User: The target is a bacterial helix-turn-helix transcriptional regulator: MVNISKLKGIIVEKGYTQEALASEIGIDKSTFYRKIKNGGSFSIGEANAIVRAINLTRDEAVSIFFAETVA
The starting antibody Fv, numbered sequentially along each chain, is: VH: QVQLVQSGAEVKKPGSSVKVSCKASGGTSSSYNISWVRQAPGQGLEYLGEVNIVHGRANYNKKFKGRVTITADKSTSTAYMELSSLRSEDTAVYYCARSYEDSHKDLFSIKYWGQGTMVTVSS VL: DVVMTQSPLSLPVTLGQPASISCRSSQSLVVGPDITFLNWFQQRPGQSPRRLIYKASNRDSGVPDRFSGSGSGTDFTLKISRVEAEDVGVYYCMQDLRNLLTFGQGTKLEIK

Co-folded model of the target and the binder:
């Protein structure tokens, strides 16, 4: 489960736009926006590319891309 | 073939510093982390920290706060670990390892290890 | 910090017999149904560690199929179905869920 709100926030915090990040990881901007709208439908490879591009820590990446469901 | 080649063994006196290098080659990813793990004689594995080879951002085990500095040189694909204020208990084999994998299945996993660098701290 | 606890710490095994090593974590390593941040490494005498298992149950390339990993949550097991002489060494579990990577104490496997 992807925490979309946190992903959007950290992209801005790291000084990126969604368009700039999409370009850096090799996805066109419309595809990136659609994945955001569809609950963060990123592959593991795409998640890795985002982590490397905006330099996320393990804790940040896990909290975003592997968010736990609160019971 | 991912390969990690480390600098040679070092004998150091207490209070001095040591800097170990780890040169990465091969693989298909242009961005990855190099982790540092040490092993004292007859003991287990202890994580020191890591650095991203492209961005140079490092993360440290807080146990070594202020004594360890981990850096990277993108142009040579080389990571460095410097440990200062050496003590006899810092005698260990120091390994570098690659934390990121090109596989779409291996987020953050360590797979490739260097050959190790023996650092002996004695008076 | 995530504490990793292995048992046994010493494991003498008769050649050709099965071996089983337990690893327990102080917090859950599972995120989502298919993602477990638990790894197993083998360190033969005088060598660097070698990864055997990633994501708790996935065998790395080139690792013999006599090695298997299982478990979920906080309890994990590495099994060797038939121990061979080349399996002598120390086995470590490791979690990579948190920024501070932590290893179990190691299990020394010996042929008796």
């Amino acid at each position: 489960m992807v925490n979309i709100s946190k992903l959007k926030g950290i992209i801005v915090e790291k000084g990126y736009t969604q368009e700039a990040l999409a370009s850096e990881i090799g996805i066109d901007k419309s595809t990136f926006y659609r994945k955001i709208k569809n609950g963060g439908s990123f592959s593991i490879g795409e998640a890795n590319a985002i982590v490397r591009a905006i330099n996320l820590t393990r804790d940040e990446a896990v909290s975003i891309f592997f968010a736990e469901t609160v019971a | 073939q991912v390969q990690l080649v480390q600098s040679g063994a070092e004998v150091k006196k207490p209070g001095s510093s040591v800097k170990v290098s780890c040169k990465a080659s091969g693989g298909t990813s242009s961005s990855y982390n190099i982790s540092w793990v040490r092993q004292a004689p007859g003991q287990g594995l202890e994580y020191l920290g890591e650095v991203n080879i492209v961005h140079g951002r490092a993360n440290y085990n807080k146990k070594f706060k202020g004594r360890v500095t981990i850096t990277a040189d993108k142009s040579t694909s080389t990571a460095y670990m410097e440990l200062s204020s050496l003590r006899s208990e810092d005698t260990a084999v120091y390994y570098c390892a690659r934390s990121y994998e090109d596989s779409h299945k291996d987020l953050f996993s360590i797979k490739y290890w260097g050959q190790g660098t023996m650092v002996t701290v004695s008076s | 910090d995530v504490v990793m606890t292995q048992s046994p710490l010493s494991l003498p095994v008769t050649l050709g017999q099965p071996a089983s090593i337990s690893c327990r974590s102080s917090q859950s390593l599972v995120v989502g149904p298919d993602i477990t941040f638990l790894n197993w490494f083998q360190q033969r005498p005088g060598q660097s560690p070698r990864r055997l298992i990633y994501k708790a149950s996935n065998r790395d390339s080139g690792v013999p199929d006599r090695f298997s990993g299982s478990g979920s949550g906080t309890d994990f097991t590495l099994k060797i179905s038939r121990v061979e002489a080349e399996d002598v060494g120390v086995y470590y579990c490791m979690q990579d869920l948190r920024n501070l990577l932590t290893f179990g104490q190691g299990t020394k496997l010996e042929i008796k």

Advisor: All structures and binding effects here are predicted, not measured, and may be mistaken.

User: Quick question: does heavy-chain Lys105Trp make the antibody bind better?

Advisor: Yes, predicted binding goes up. The lysine in CDR-H3 has no steady partner, whereas tryptophan lies against target Ile44, Ala47, Phe65 and Phe66. Its broad ring probably covers a hydrophobic patch ill suited to a charged side chain. This mutant becomes the current lead, on which the next is built.

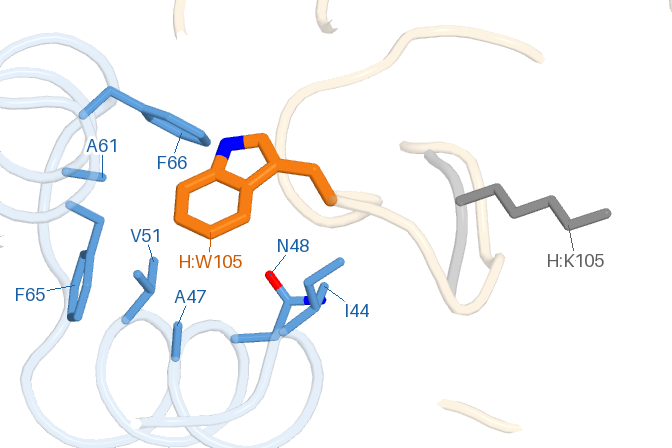
Heavy-chain Lys105Trp near target Ile44, Ala47, Phe65 and Phe66, with the old binder laid onto the new pose (old side chain gray, new orange, target blue). Only one of the repeated predictions is pictured each time, with dashes for its possible hydrogen bonds; only those that persist from model to model count as bonds in the text.

User: Tell me what heavy-chain Phe108Tyr/light-chain Ile35His does to affinity.

Advisor: It lowers predicted affinity, so the lead stays. Heavy-chain Phe108 nestles among target Val51, Thr57, Arg58 and Ala61, and light-chain Ile35 meets target Phe66. The mutant cannot be placed reliably, though added polarity at either site may be responsible.

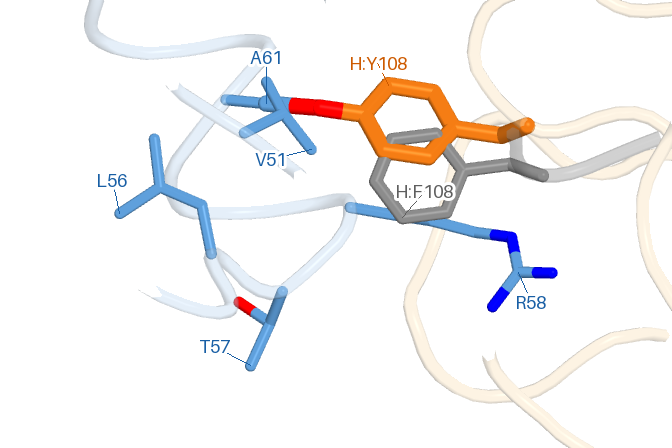
Heavy-chain Phe108Tyr beside target Val51, Thr57, Arg58 and Ala61.

User: If the antibody carried light-chain Gly32Tyr, would binding get stronger?

Advisor: No, it is expected to stay about the same. The CDR-L1 glycine grazes target Phe66, and tyrosine only skims target Met1, Phe66 and Glu68, apparently burying little. The swap is not kept.

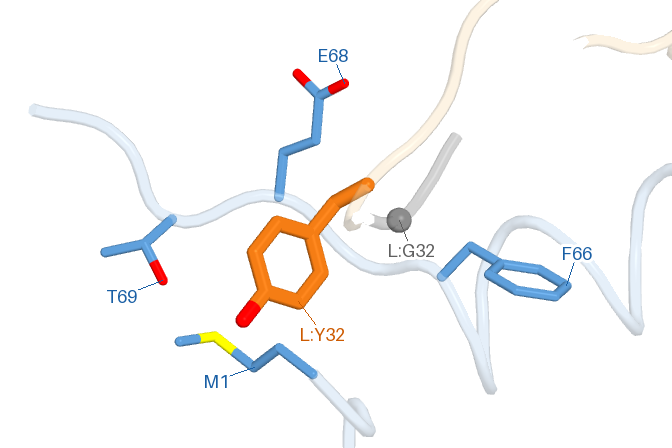
Light-chain Gly32Tyr near target Met1, Phe66 and Glu68.

User: Would heavy-chain Asn52His/light-chain Val31Phe be a step backward?

Advisor: Yes, modelled binding worsens sharply, and the pair is dropped. Heavy-chain Asn52 brushes target Asn55, while light-chain Val31 rests against target Phe66. The larger replacements might crowd these sites, but no dependable structure emerges to show it.

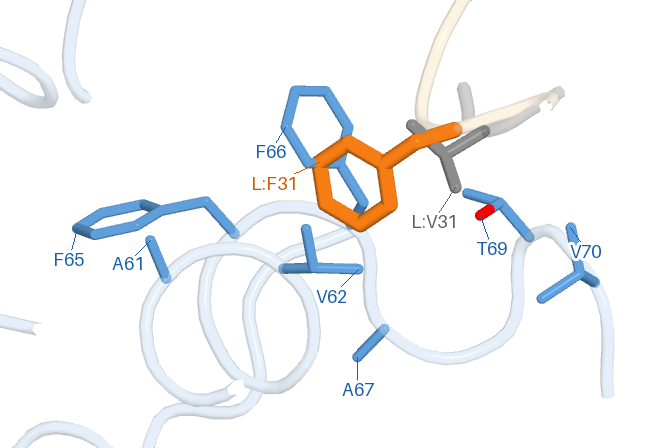
Light-chain Val31Phe, laid onto the earlier design's pose, near target Val62, Phe65 and Phe66.

User: State how heavy-chain His55Gln/Phe108Val alters the interaction.

Advisor: The predicted interaction is greatly diminished, and the lead holds. Heavy-chain His55 hydrogen-bonds to the backbone of target Arg52 and leans on target Asn55. Glutamine may not reproduce that, and valine may underfill the space heavy-chain Phe108 occupies. The mutant's own contacts are uncertain.

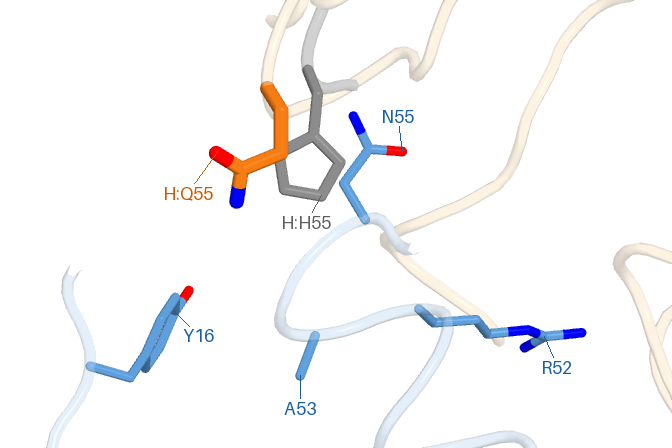
Heavy-chain His55Gln beside target Tyr16, Arg52, Ala53 and Asn55.

User: Does heavy-chain Glu50Gln/light-chain Asp96Tyr make it bind better?

Advisor: No, it is predicted to bind far worse, so neither swap stays. Heavy-chain Glu50 forms a salt bridge with target Arg58, which light-chain Asp96 also grazes. There is no trustworthy pose, but removing both acids plausibly leaves that arginine's charge uncompensated.

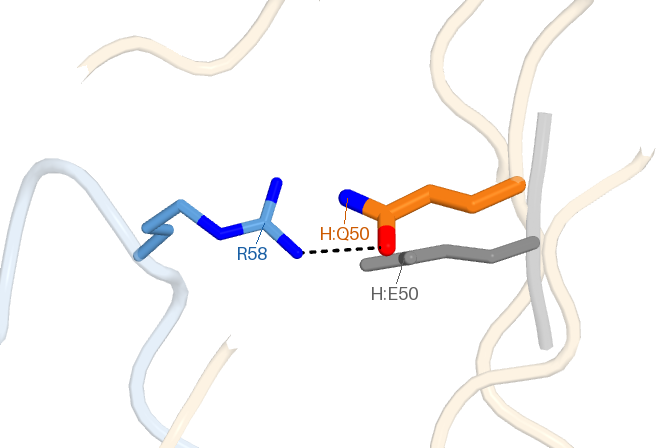
Heavy-chain Glu50Gln next to target Arg58.

User: What does heavy-chain Phe108Val/light-chain Val31Met do to affinity?

Advisor: It lowers computed affinity steeply, and the lead is unchanged. The swaps remove the ring beside target Val51 and Ala61 and lengthen the side chain facing target Phe66, leaving the binding mode unresolved. Both mutants with heavy-chain Val108 fare badly, but neither isolates it.

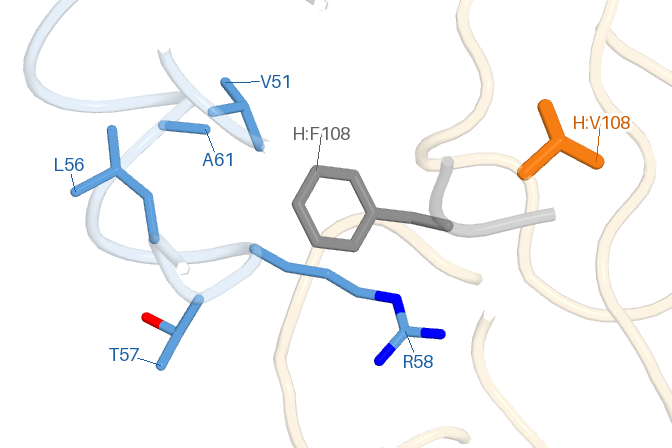
Heavy-chain Phe108Val, laid onto the earlier design's pose, near target Val51, Arg58 and Ala61.

User: With light-chain Gly32Ala, would binding get stronger?

Advisor: Yes, it is predicted to strengthen, making this the current lead. Glycine's faint touch on target Phe66 gives way to no steady contact, so the site itself offers no explanation. Elsewhere, light-chain Phe37 now meets target Val62, and light-chain Arg98 forms a salt bridge with target Asp59. Alanine may help indirectly by stiffening the loop.

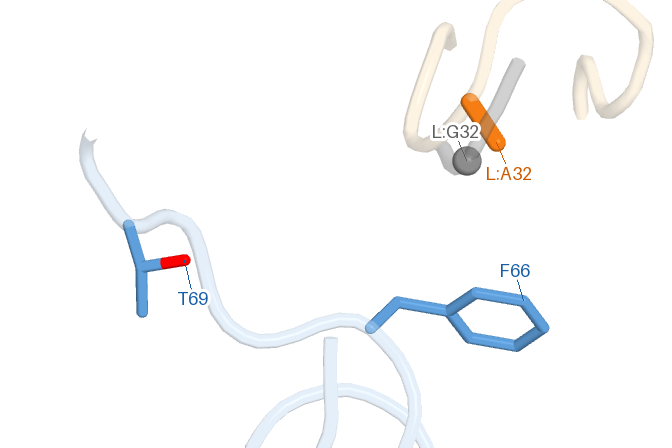
Light-chain Gly32Ala near target Phe66 and Thr69.

User: Would heavy-chain Ser31Asn/Tyr100Ser be a step backward?

Advisor: No, a predicted step forward, and both swaps join the lead. Heavy-chain Ser31 simply rests against target Arg52, while asparagine also hydrogen-bonds to its backbone. Heavy-chain position 100 has no steady partner either way, but heavy-chain Ser99 and the backbone of heavy-chain Leu107 gain hydrogen bonds to the same arginine. This seems to outweigh lost packing between heavy-chain Arg57 and target Asn55, and between light-chain Phe37 and target Val62. Either swap could be responsible.

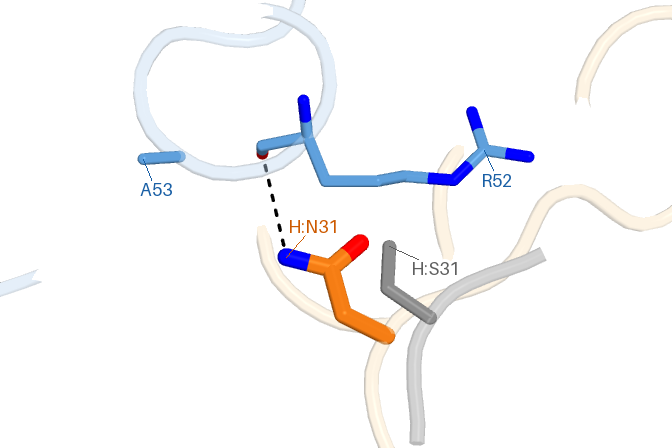
Heavy-chain Ser31Asn beside target Arg52 and Ala53.

User: State how heavy-chain Trp105Phe/light-chain Phe37Leu alters the interaction.

Advisor: The modelled interaction is much diminished, so the lead stands. There, heavy-chain Trp105 spans target Ala47, Asn48, Val51, Phe65 and Phe66; phenylalanine retains only Phe66, perhaps being too small. Light-chain position 37, previously without a steady partner, reaches target Arg58 as the antibody shifts. Despite new contacts with target Tyr16, Glu24 and Ala53, heavy-chain Asn31 and His55 lose their hydrogen bonds to the backbone of target Arg52. The swaps' effects cannot be separated.

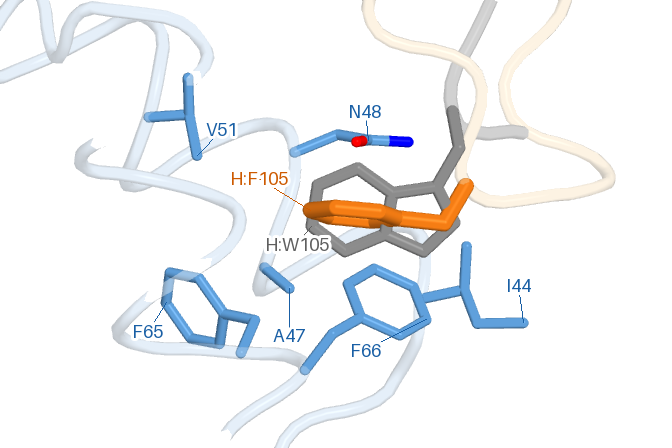
Heavy-chain Trp105Phe among target Ala47, Asn48, Val51, Phe65 and Phe66.

User: Does light-chain Val31Thr improve binding?

Advisor: No, predicted binding is far worse, and valine stays. Both side chains sit against target Phe66, but threonine puts a hydroxyl in place of a methyl, which may be costly beside that ring. Heavy-chain Asn52 also loses target Asn55, and heavy-chain Leu107 loses target Arg52. The local contact alone does not explain so large a drop.

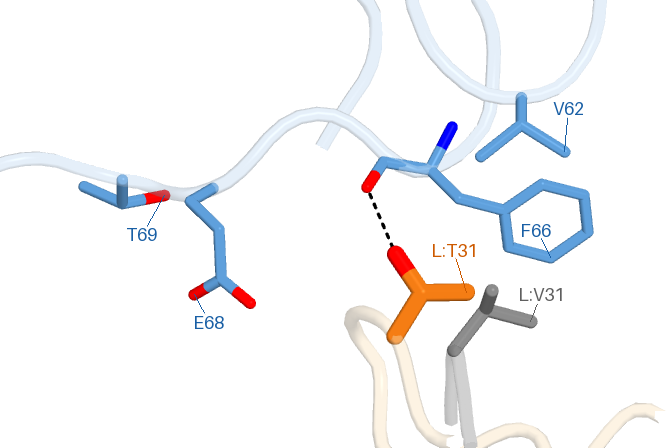
Light-chain Val31Thr near target Val62 and Phe66.

User: Tell me what heavy-chain Asn33Asp/Val54Lys does to affinity.

Advisor: It raises predicted affinity, giving a new lead. Heavy-chain Asn33 only brushes target Arg52, whereas aspartate forms a salt bridge with it. Heavy-chain Val54 has no steady contact, whereas lysine pairs with target Glu24. Heavy-chain His104 also settles against target Ile44, and light-chain Ala32 against target Phe66. Complementary charges likely help, though each swap's share is unknown.

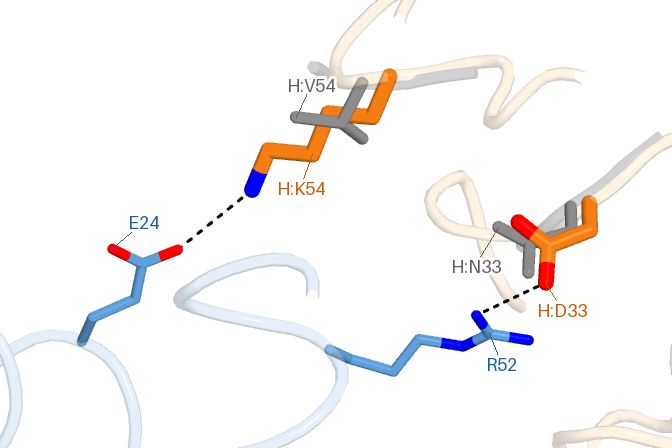
Heavy-chain Asn33Asp/Val54Lys with target Glu24 and Arg52.

User: If it carried heavy-chain Arg57Gln/light-chain Asp96Ser, would binding get stronger?

Advisor: Yes, modelled binding strengthens, and this becomes the current lead. Heavy-chain Arg57 hydrogen-bonds to the backbone of target Asn55 but sits near the similarly positive target Lys14. Glutamine gives up that bond and presumably relieves the repulsion. Light-chain position 96 grazes target Arg58 either way, while the light-chain Asn99 backbone gains a hydrogen bond to that arginine. Some CDR-H3 packing against target Arg52 and Thr57 is lost. Credit belongs to the pair.

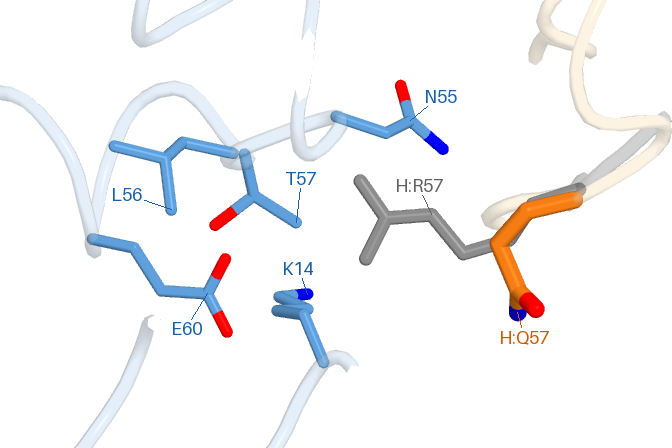
Heavy-chain Arg57Gln near target Lys14 and Asn55.

User: Would light-chain Arg98Trp/Asn99Lys be a step backward?

Advisor: Yes, computed binding worsens greatly, and both swaps are discarded. Light-chain Arg98 by now only skims target Arg58 and Asp59, but light-chain Asn99 hydrogen-bonds with target Thr57, Arg58 and Asp59. Disrupting that network is a plausible cause, although the mutant has no reliable placement.

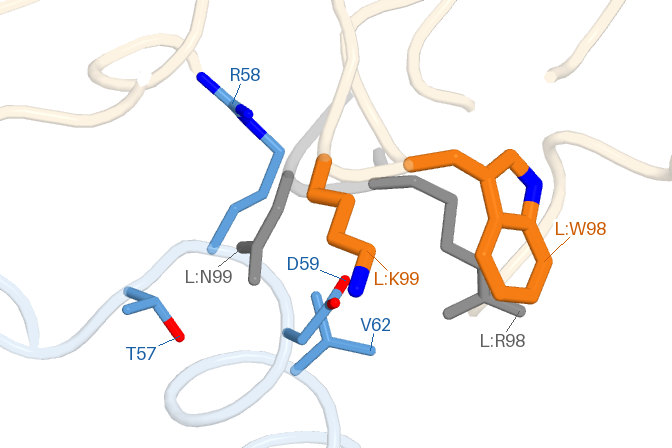
Light-chain Arg98Trp/Asn99Lys beside target Thr57, Arg58, Asp59 and Val62.

User: State how light-chain Asn99His alone alters the interaction.

Advisor: The predicted interaction is severely diminished, so asparagine stays. Of its network, only a hydrogen bond from the antibody backbone to target Asp59 survives. The bulkier ring apparently cannot match the small amide's bonding geometry.

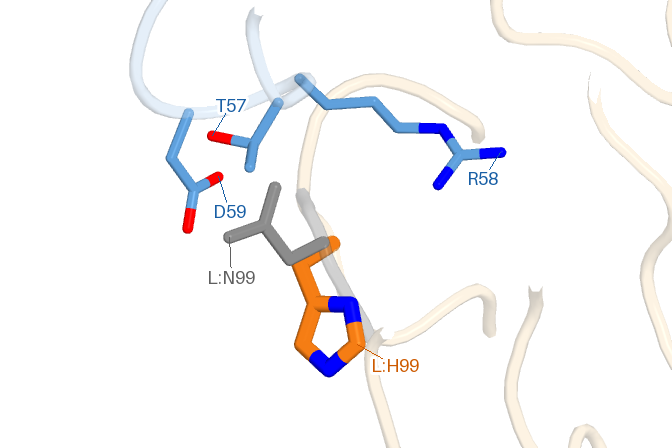
Light-chain Asn99His beside target Thr57, Arg58 and Asp59.

User: Does heavy-chain Ser103His make it bind better?

Advisor: No, predicted binding stays about the same, and the lead is retained. Serine and histidine both make only glancing contact with target Ile44, Gly45 and Asn48. Heavy-chain Asn31 loses the hydrogen bond from its backbone to target Arg52, at little apparent cost.

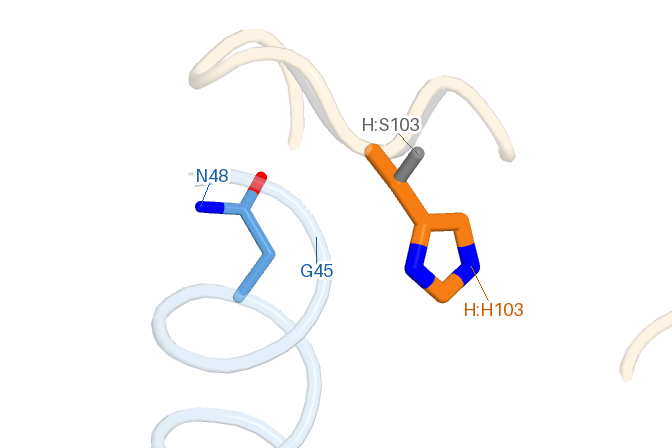
Heavy-chain Ser103His near target Gly45 and Asn48.

User: Which design ranks best overall?

Advisor: The current lead, carrying heavy-chain Ser31Asn/Asn33Asp/Val54Lys/Arg57Gln/Tyr100Ser/Lys105Trp and light-chain Gly32Ala/Asp96Ser. It is predicted to bind far better than the start, with a confidently modelled interface. Its sequence is: VH: QVQLVQSGAEVKKPGSSVKVSCKASGGTSSNYDISWVRQAPGQGLEYLGEVNIKHGQANYNKKFKGRVTITADKSTSTAYMELSSLRSEDTAVYYCARSSEDSHWDLFSIKYWGQGTMVTVSS VL: DVVMTQSPLSLPVTLGQPASISCRSSQSLVVAPDITFLNWFQQRPGQSPRRLIYKASNRDSGVPDRFSGSGSGTDFTLKISRVEAEDVGVYYCMQSLRNLLTFGQGTKLEIK

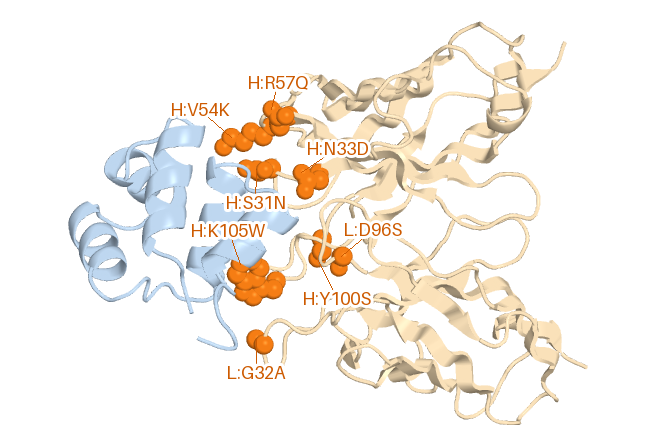
The whole final complex, with the target pale blue, the antibody pale orange and side chains that differ from the start as orange spheres.

User: What does this target want from a binder?

Advisor: The predictions favor well-fitted nonpolar side chains over its hydrophobic surface: heavy-chain Trp105 across target Ala47, Val51, Phe65 and Phe66, heavy-chain Phe108 by target Val51 and Ala61, and light-chain Val31 and Ile35 against target Phe66.

Around these, they favor opposite charges, with heavy-chain Asp33, Glu50 and Lys54 facing target Arg52, Arg58 and Glu24 respectively. Hydrogen bonds complete the interface, from heavy-chain Asn31 and His55 to the backbone of target Arg52, and especially from light-chain Asn99 to target Thr57 through Asp59.

They argue against polarity at light-chain 31 and bulk at light-chain 99. Less certainly, since those swaps come in pairs, they discourage shrinking heavy-chain Trp105 or Phe108, neutralizing heavy-chain Glu50, or placing positive charge near target Lys14. Larger rings at the fringe, at light-chain 32 or heavy-chain 103, bring no predicted gain.